# Fitting a nanobody to an alanine-rich helical surface

How do you grip a surface made largely of methyl groups? Our target, an extracellular protein from Pseudomonadota, presents helices rich in alanine, with glutamates and arginines among them. Alanine gives a binder little side chain to hold, while a charged group is costly to bury without a polar partner.

Here is the target: MQILRGFVLLGAVTALFPMAPVTAEEEFPLAINVRQMHMETALTAARAAMAACRAEGIQVGVTVVDRRGTEQVVLRDVVAPHLTLAVSRMKAYTANEMSVATSALEEDGPDSPLAHVPGLFLGAGGVPIEAGGVYYGAIGVSGASTGIQDEACARAGAEAVEIELEMSL

And here is our starting nanobody: EVQLVESGGGLVQPGGSLRLSCTASGMKFVILAMGWYRQAPGNQRELAATIYVYGETIYADSVKGRFTISRDKNTVYLQMNSLKPEDTAVYYCHLLYVSSLSRTERYWGQGTQVTVSS

The predicted pose of the binder on its target:
Amino acid sequence: MQILRGFVLLGAVTALFPMAPVTAEEEFPLAINVRQMHMETALTAARAAMAACRAEGIQVGVTVVDRRGTEQVVLRDVVAPHLTLAVSRMKAYTANEMSVATSALEEDGPDSPLAHVPGLFLGAGGVPIEAGGVYYGAIGVSGASTGIQDEACARAGAEAVEIELEMSL
Amino acid sequence: EVQLVESGGGLVQPGGSLRLSCTASGMKFVILAMGWYRQAPGNQRELAATIYVYGETIYADSVKGRFTISRDKNTVYLQMNSLKPEDTAVYYCHLLYVSSLSRTERYWGQGTQVTVSS
């Protein structure tokens, strides 16, 4: 039992093992590249969202944020209240941080631990902008009668650029 | 019911020009985008050009400087200049619009053959 024929077998097996760890495969870079929308792409999404709401006779504020939650584009239709700027920004930020449509957060409202986090909006009207497995940021809309209408406009904006983003324009 | 009517394809020699047109009808709400995608035999469908609701345009790198997209109301035009054999494909009109239920919908034309050969 102590012959450790496993030694001989292990010796043969170790002769088959690569001695050099392929450490290049285990290395991570000092930095990474992240894909972001060009400002013009973000503007196209924002304008499409506004056009979708205008088709329903609704004037809104629209905010597109990048992957960091920073505003790339902010639009306000002429009669949309000033408050729509803050609310659309919070909806876009929330959708970006949570990677979900903000309608998914609505039922947890005041009882959610997230209700204590400044700058979040736990109601419908924000959607992520993602395509082909790549996350680009989010778009938020405020000014319709309901958050679901706001979210439909935001979705139209995201969808307006989705295929082009996926296909690497 | 939305309908797309495409025209303008055909056979052309390298360096030649063609103009595609596509007219959308049956919509009740705003057109968000119109354009063309193309598909060569054995390849996936790819973007050629898109024009958005307020006039923004996007072109595939392979056609920039040679193709020009424009829109007049519900009709979109693609002016294709300096055509190359690589431009040979079926060109599909693409429409993105808002429906009466506040939903976006996509429609594709039947396709128009463009053939560039000597």

Residues are numbered sequentially along each chain, not by an antibody scheme. Every structure and outcome here comes from computational prediction rather than measurement. A script chooses the replacements and makes them on the best design so far, which we call the template.

## 1. Tyr52Asn

We begin in the binder's CDR2, where Tyr52 lies against target Thr44 and Ala160 and hydrogen-bonds to Glu164 and the Ala160 backbone. With asparagine there, the design scores below the template.

The complex cannot be modelled confidently, so we have no new contacts to read. Asparagine can form hydrogen bonds, but probably lacks the reach and packing surface of tyrosine.

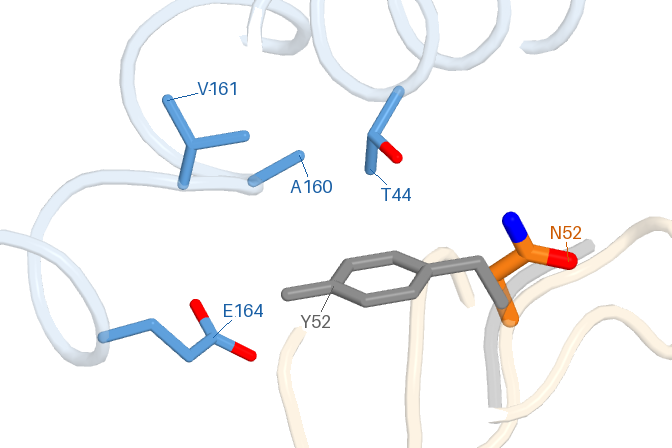
Tyr52Asn, with the old side chain in gray, the new one in orange, and target Thr44, Ala160, Val161 and Glu164 in blue. Throughout, dashed lines are the polar contacts of just the one model drawn; the description keeps to bonds found in a majority of the models.

## 2. Leu32Tyr/Leu96Asn

Next, two binder leucines change together. Leu32 in CDR1 covers target Ala48 and Ala51, and Leu96 in CDR3 covers Ala160. The pair underperforms in silico.

No reliable placement emerges. Tyrosine may crowd its alanines, or asparagine may be too polar for a methyl surface; we cannot separate the two.

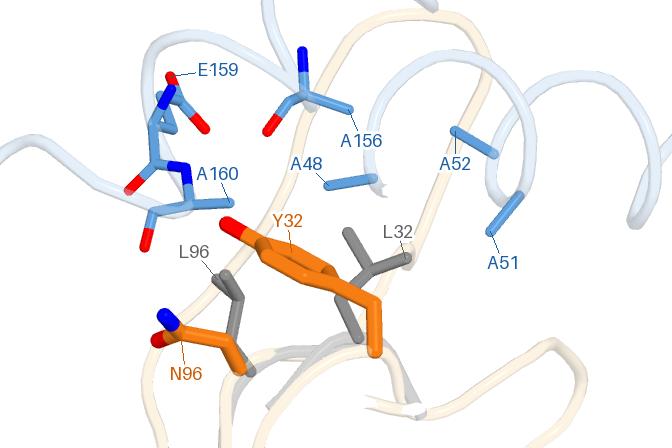
Leu32Tyr/Leu96Asn laid onto the template's pose, with target Ala48, Ala51, Ala52, Ala156, Glu159 and Ala160.

## 3. Leu96Ile

Now binder Leu96, resting on target Ala160, becomes its isomer isoleucine. This design scores below the template.

Its binding geometry is uncertain. Since size and hydrophobicity hardly change, shape is the likely issue: isoleucine branches closer to the backbone.

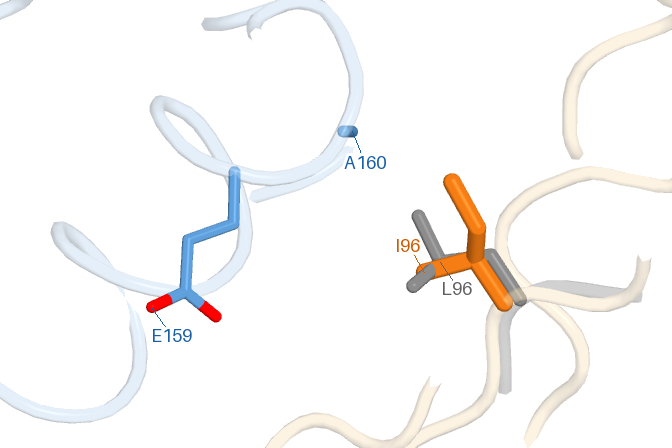
Leu96Ile beside target Glu159 and Ala160.

## 4. Tyr54Thr

Back in CDR2, binder Tyr54 leans on target Arg47 and Ala51 and hydrogen-bonds to Arg54. Putting threonine here gives a design that underperforms in silico.

The prediction settles on no dependable arrangement. Threonine keeps a hydroxyl, but presumably cannot carry it as far as the ring does.

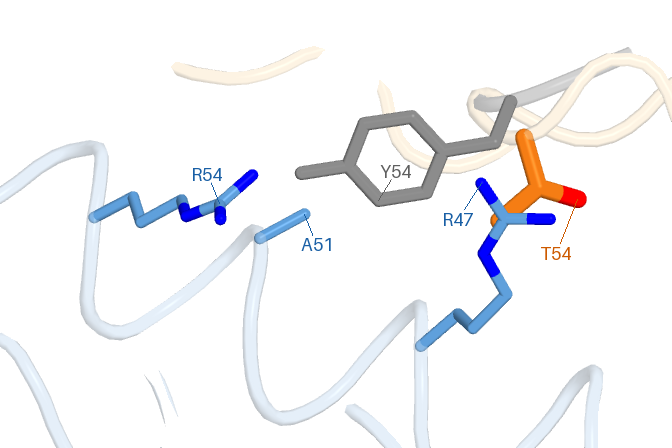
Tyr54Thr superimposed on the template's pose, with target Arg47, Ala51 and Arg54.

## 5. Tyr54Val

What about valine for that same tyrosine, the one spanning target Arg47, Ala51 and Arg54? It scores below the template, which is still our starting sequence.

Again there is no trustworthy pose. Small side chains, polar or nonpolar, both fall short, suggesting that tyrosine's length matters.

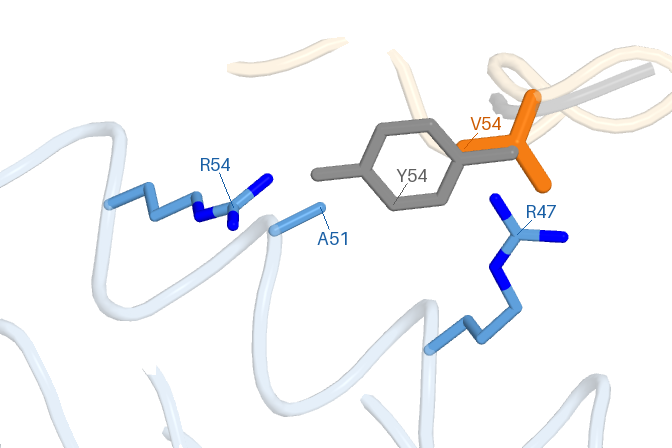
Tyr54Val overlaid on the template's pose, with target Arg47, Ala51 and Arg54.

## 6. Leu96Phe

We return to binder Leu96, whose partner is target Ala160, and make it phenylalanine. The design scores far above the template and takes its place.

The ring spreads across target Ala156, Glu159 and Ala160. Elsewhere in CDR3, Val98 reaches target Ala55, the Leu101 backbone hydrogen-bonds to target Glu56, and Ser102 bonds to the backbone of target Ala52. A plausible reading is that short alanines leave room for a flat ring, which fills it better than a branched chain and helps the loop settle.

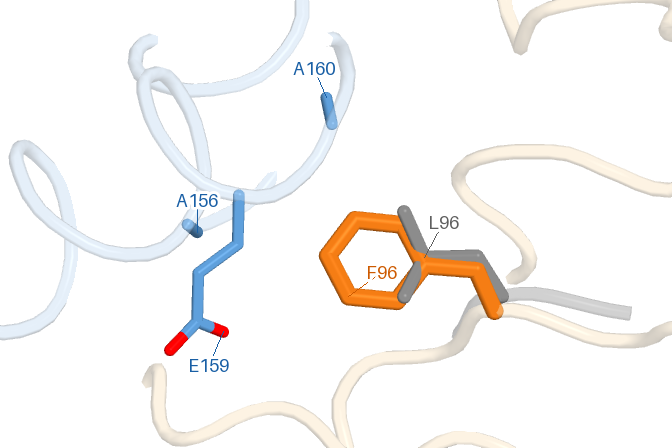
Leu96Phe with target Ala156, Glu159 and Ala160.

## 7. Glu56Thr

The binder has its own Glu56, in CDR2. Initially paired with target Arg47, it now hydrogen-bonds to target Thr44 and sits near the like charge of Glu40. Changed to threonine, it scores about level with the template, which we keep.

Thr56 only grazes Thr44. Perhaps relief from repulsion offsets the lost hydrogen bond, or perhaps this position contributes little.

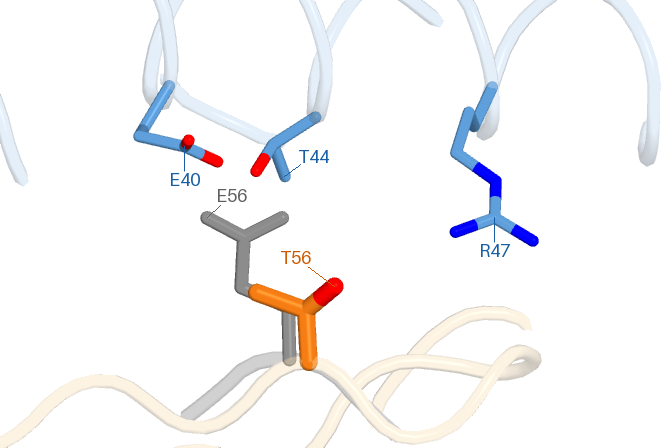
Binder Glu56Thr with target Glu40, Thr44 and Arg47.

## 8. Arg103Gly

Binder Arg103, in CDR3, just brushes target Ala152. Replace it with glycine, and the design scores far below the template.

Gly103 makes no lasting contact. Binder Phe96 loses target Ala156, and the recently gained hydrogen bonds of Leu101 and Ser102 disappear, although Tyr52 picks up packing on target Val161 and Leu101 on target Glu56. Glycine probably loosens the loop, so a residue can matter while hardly meeting the target.

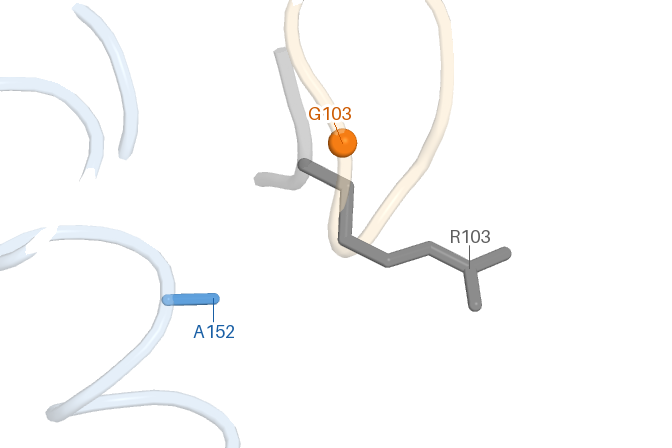
Arg103Gly near target Ala152.

## 9. Phe96Trp/Thr104Ser

Both replacements are in CDR3. Binder Phe96 covers target Ala156, Glu159 and Ala160, while Thr104 touches Ala156 and hydrogen-bonds to Glu159. This combination underperforms in silico by a wide margin.

We get no credible pose to inspect. Tryptophan may overfill the space, and serine gives up a methyl group that may help packing. Either could be responsible.

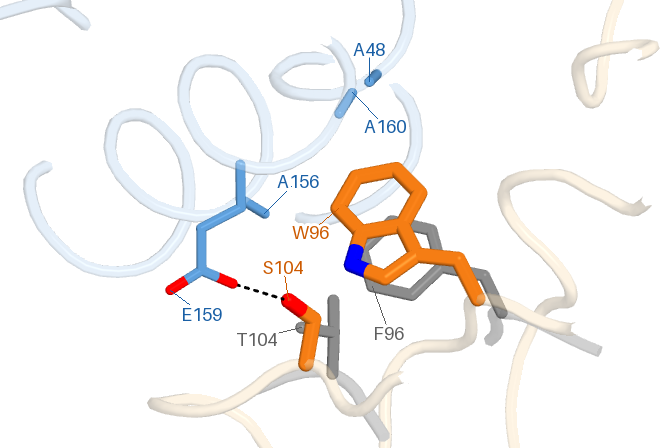
Phe96Trp/Thr104Ser with target Ala48, Ala156, Glu159 and Ala160.

## 10. Tyr52Arg

Binder Tyr52, which engages target Thr44, Ala160 and the acidic Glu164, now becomes a positively charged arginine. The result scores below the template.

Arg52 keeps Thr44 and forms a salt bridge with Glu164, but lets go of Ala160. Binder Thr50 also loses its hydrogen bond to Glu164, and Phe96 leaves target Ala156. The charge pair apparently does not repay the loss of tyrosine's fit.

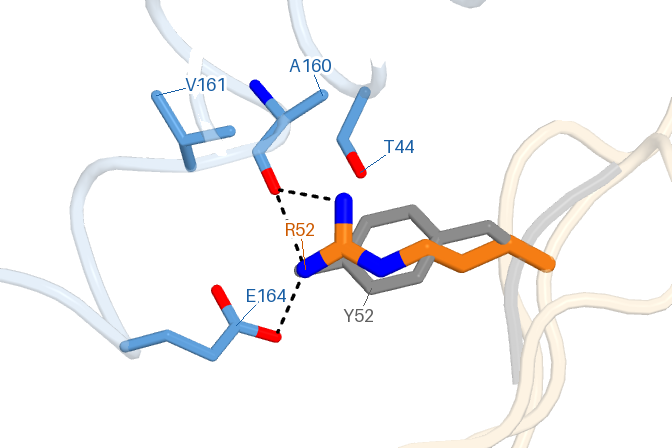
Tyr52Arg with target Thr44, Ala160, Val161 and Glu164.

## 11. Phe29Ser

In CDR1, binder Phe29 touches target Ala55 in the starting complex but has no consistent partner in the present template. The serine design outperforms that template in silico, and we carry it forward.

Ser29 merely skims Ala55, so contacts do not explain the gain. Shedding an idle hydrophobic ring might let the loop sit more comfortably.

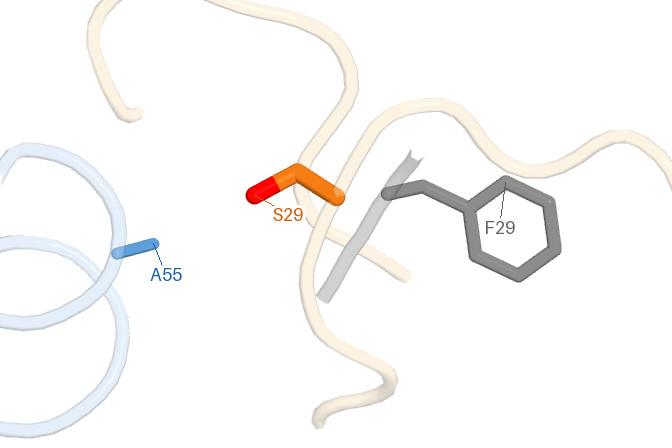
Phe29Ser near target Ala55.

## 12. Tyr54Trp

Here tryptophan replaces binder Tyr54, which rests on target Arg47 and Ala51 and hydrogen-bonds to Arg54. The design scores far below the template.

Trp54 lies over target Thr44, Arg47 and Ala48 instead, without the Arg54 bond. Farther away, binder Leu47 and Thr50 lose target Glu164, and Tyr52 stops packing against Ala160. The larger ring seems to find its seat at its neighbours' expense.

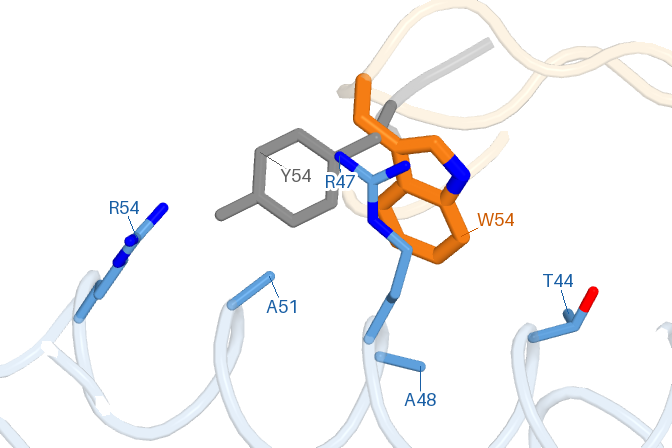
Tyr54Trp with target Thr44, Arg47, Ala48, Ala51 and Arg54.

## 13. Tyr54Trp/Val98Phe

We repeat that replacement of the tyrosine facing target Arg47, Ala51 and Arg54, and also change binder Val98, which sits on target Ala52 and Ala55. Together they score below the template.

Trp54 takes the same seat, and binder Leu47 and Thr50 again lose Glu164. Phe98 stretches across target Ala52, Glu56, Ala152 and Ala156, while binder Ser102 gains a hydrogen bond to that glutamate. The deficit is smaller than with Tyr54Trp alone, which suggests that Phe98 helps in this setting.

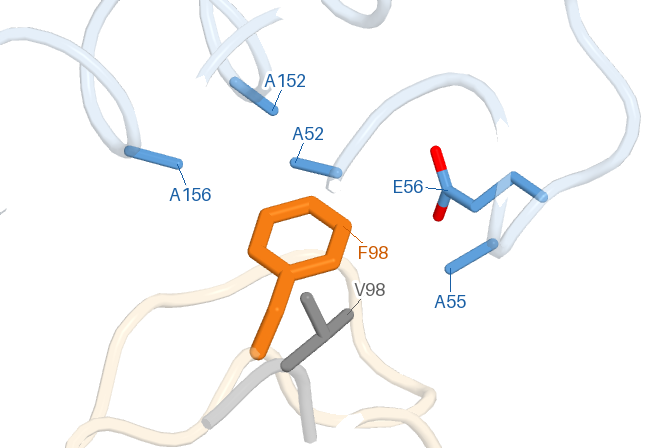
Val98Phe with target Ala52, Ala55, Glu56, Ala152 and Ala156.

## 14. Glu56Asp/Val98Phe

In the current template, binder Glu56 is back in a salt bridge with target Arg47, and Val98 contacts target Ala52 and Ala55. Shortening the first and enlarging the second gives a design that outperforms in silico. It becomes the template.

Asp56 hydrogen-bonds to target Thr44, and Phe98 again spans target Ala52, Glu56, Ala152 and Ala156. Binder Ser102 bonds to target Glu56, and Thr104 adds packing against Glu159. In exchange, binder Leu32 leaves Ala52, and the Leu101 backbone loses its bonds to target Glu56 and Gln149. A ring bridging two helices is an attractive explanation, consistent with the previous design, but Asp56 may share the credit.

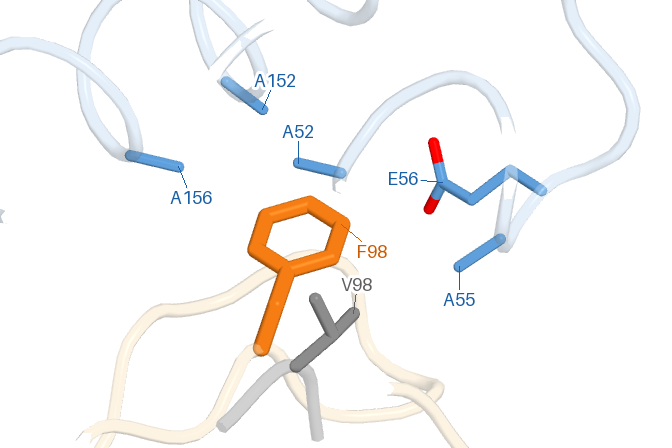
The Val98Phe replacement among target Ala52, Ala55, Glu56, Ala152 and Ala156.

## 15. Val30Phe/Tyr54Trp

Binder Val30, in CDR1, touches target Ala55, and Tyr54 still holds Arg47, Ala51 and Arg54. With both enlarged, the design scores far below the template.

Phe30 covers target Ala51 and Ala55, and Trp54 covers Thr44, Arg47, Ala48 and Ala51. Yet the Arg54 bond is gone, binder Leu47 and Thr50 lose Glu164, and Tyr52 loses its bond to the Ala160 backbone. The disruption at Glu164 accompanies every Trp54 design, making tryptophan the likelier cause, though Phe30 is untested alone.

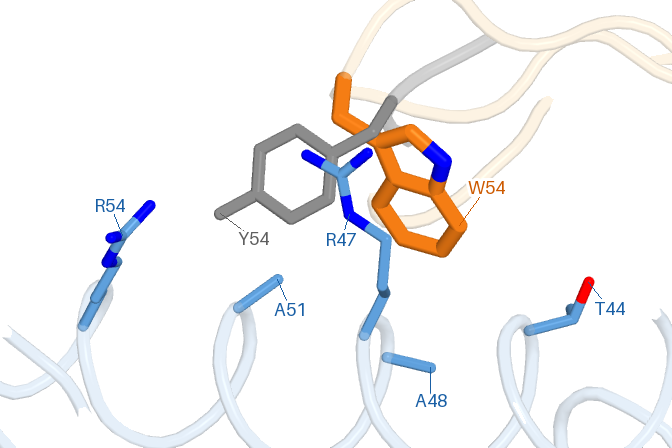
The Tyr54Trp replacement beside target Thr44, Arg47, Ala48, Ala51 and Arg54.

## 16. Tyr52Asp

Aspartate now replaces binder Tyr52, the partner of target Thr44, Ala160 and Glu164. In silico, the design underperforms heavily.

Asp52 finds no stable contact. Binder Leu47 and Thr50 lose Glu164, and Val53 loses target Ala51. Binder Tyr54 does gain a bond to the Arg47 backbone, and Trp108 meets target Ile163. Most likely, removing the ring and placing a negative charge near Glu164 both do harm.

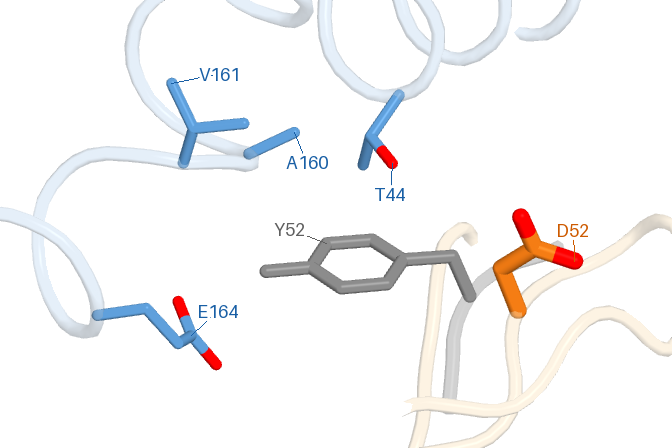
Tyr52Asp with target Thr44, Ala160, Val161 and Glu164.

## What this target wants

The best design overall is number 14, carrying Phe29Ser/Glu56Asp/Leu96Phe/Val98Phe. It scores far above the start, and its interface is predicted with confidence.

Its sequence is: EVQLVESGGGLVQPGGSLRLSCTASGMKSVILAMGWYRQAPGNQRELAATIYVYGDTIYADSVKGRFTISRDKNTVYLQMNSLKPEDTAVYYCHLFYFSSLSRTERYWGQGTQVTVSS

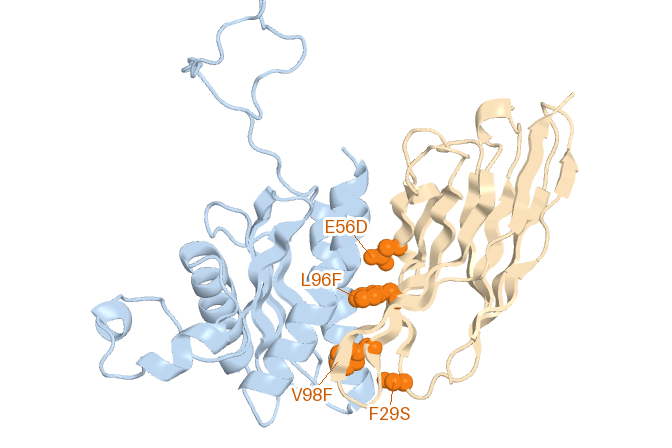
The final complex, with the target in pale blue, the binder in pale orange, and side chains that differ from the start as orange spheres.

So how do we grip those methyl groups? The predictions favor flat, nonpolar rings in CDR3: phenylalanine at binder position 96, over target Glu159 and Ala160, and probably at 98, between Ala52 and Ala156. Binder Val30, Leu32 and Val53 add smaller hydrophobic contacts on target Ala51 and Ala55.

Where alanines meet charged residues, the predictions favor tyrosine at binder positions 52 and 54, combining packing with hydrogen bonding. They also favor preserving the cluster around target Glu164: hydrogen bonds from binder Tyr37, Thr50 and Tyr52, and packing from Leu47 and Ile58. Framework Tyr37 also covers target Ile163 and Met167, while binder Thr104 and Arg106 hold target Glu159. There is more freedom at binder position 29, where serine is preferred to phenylalanine, and at 56, which accepts several polar side chains.

The predictions discourage short or charged side chains at binder position 52, small ones or tryptophan at 54, isoleucine at 96, and glycine at 103. Asparagine and tryptophan at 96 are suspect too, though seen only alongside other replacements. On this surface, added bulk is favored where it covers alanines and leaves the hydrogen bonds around Glu164 intact.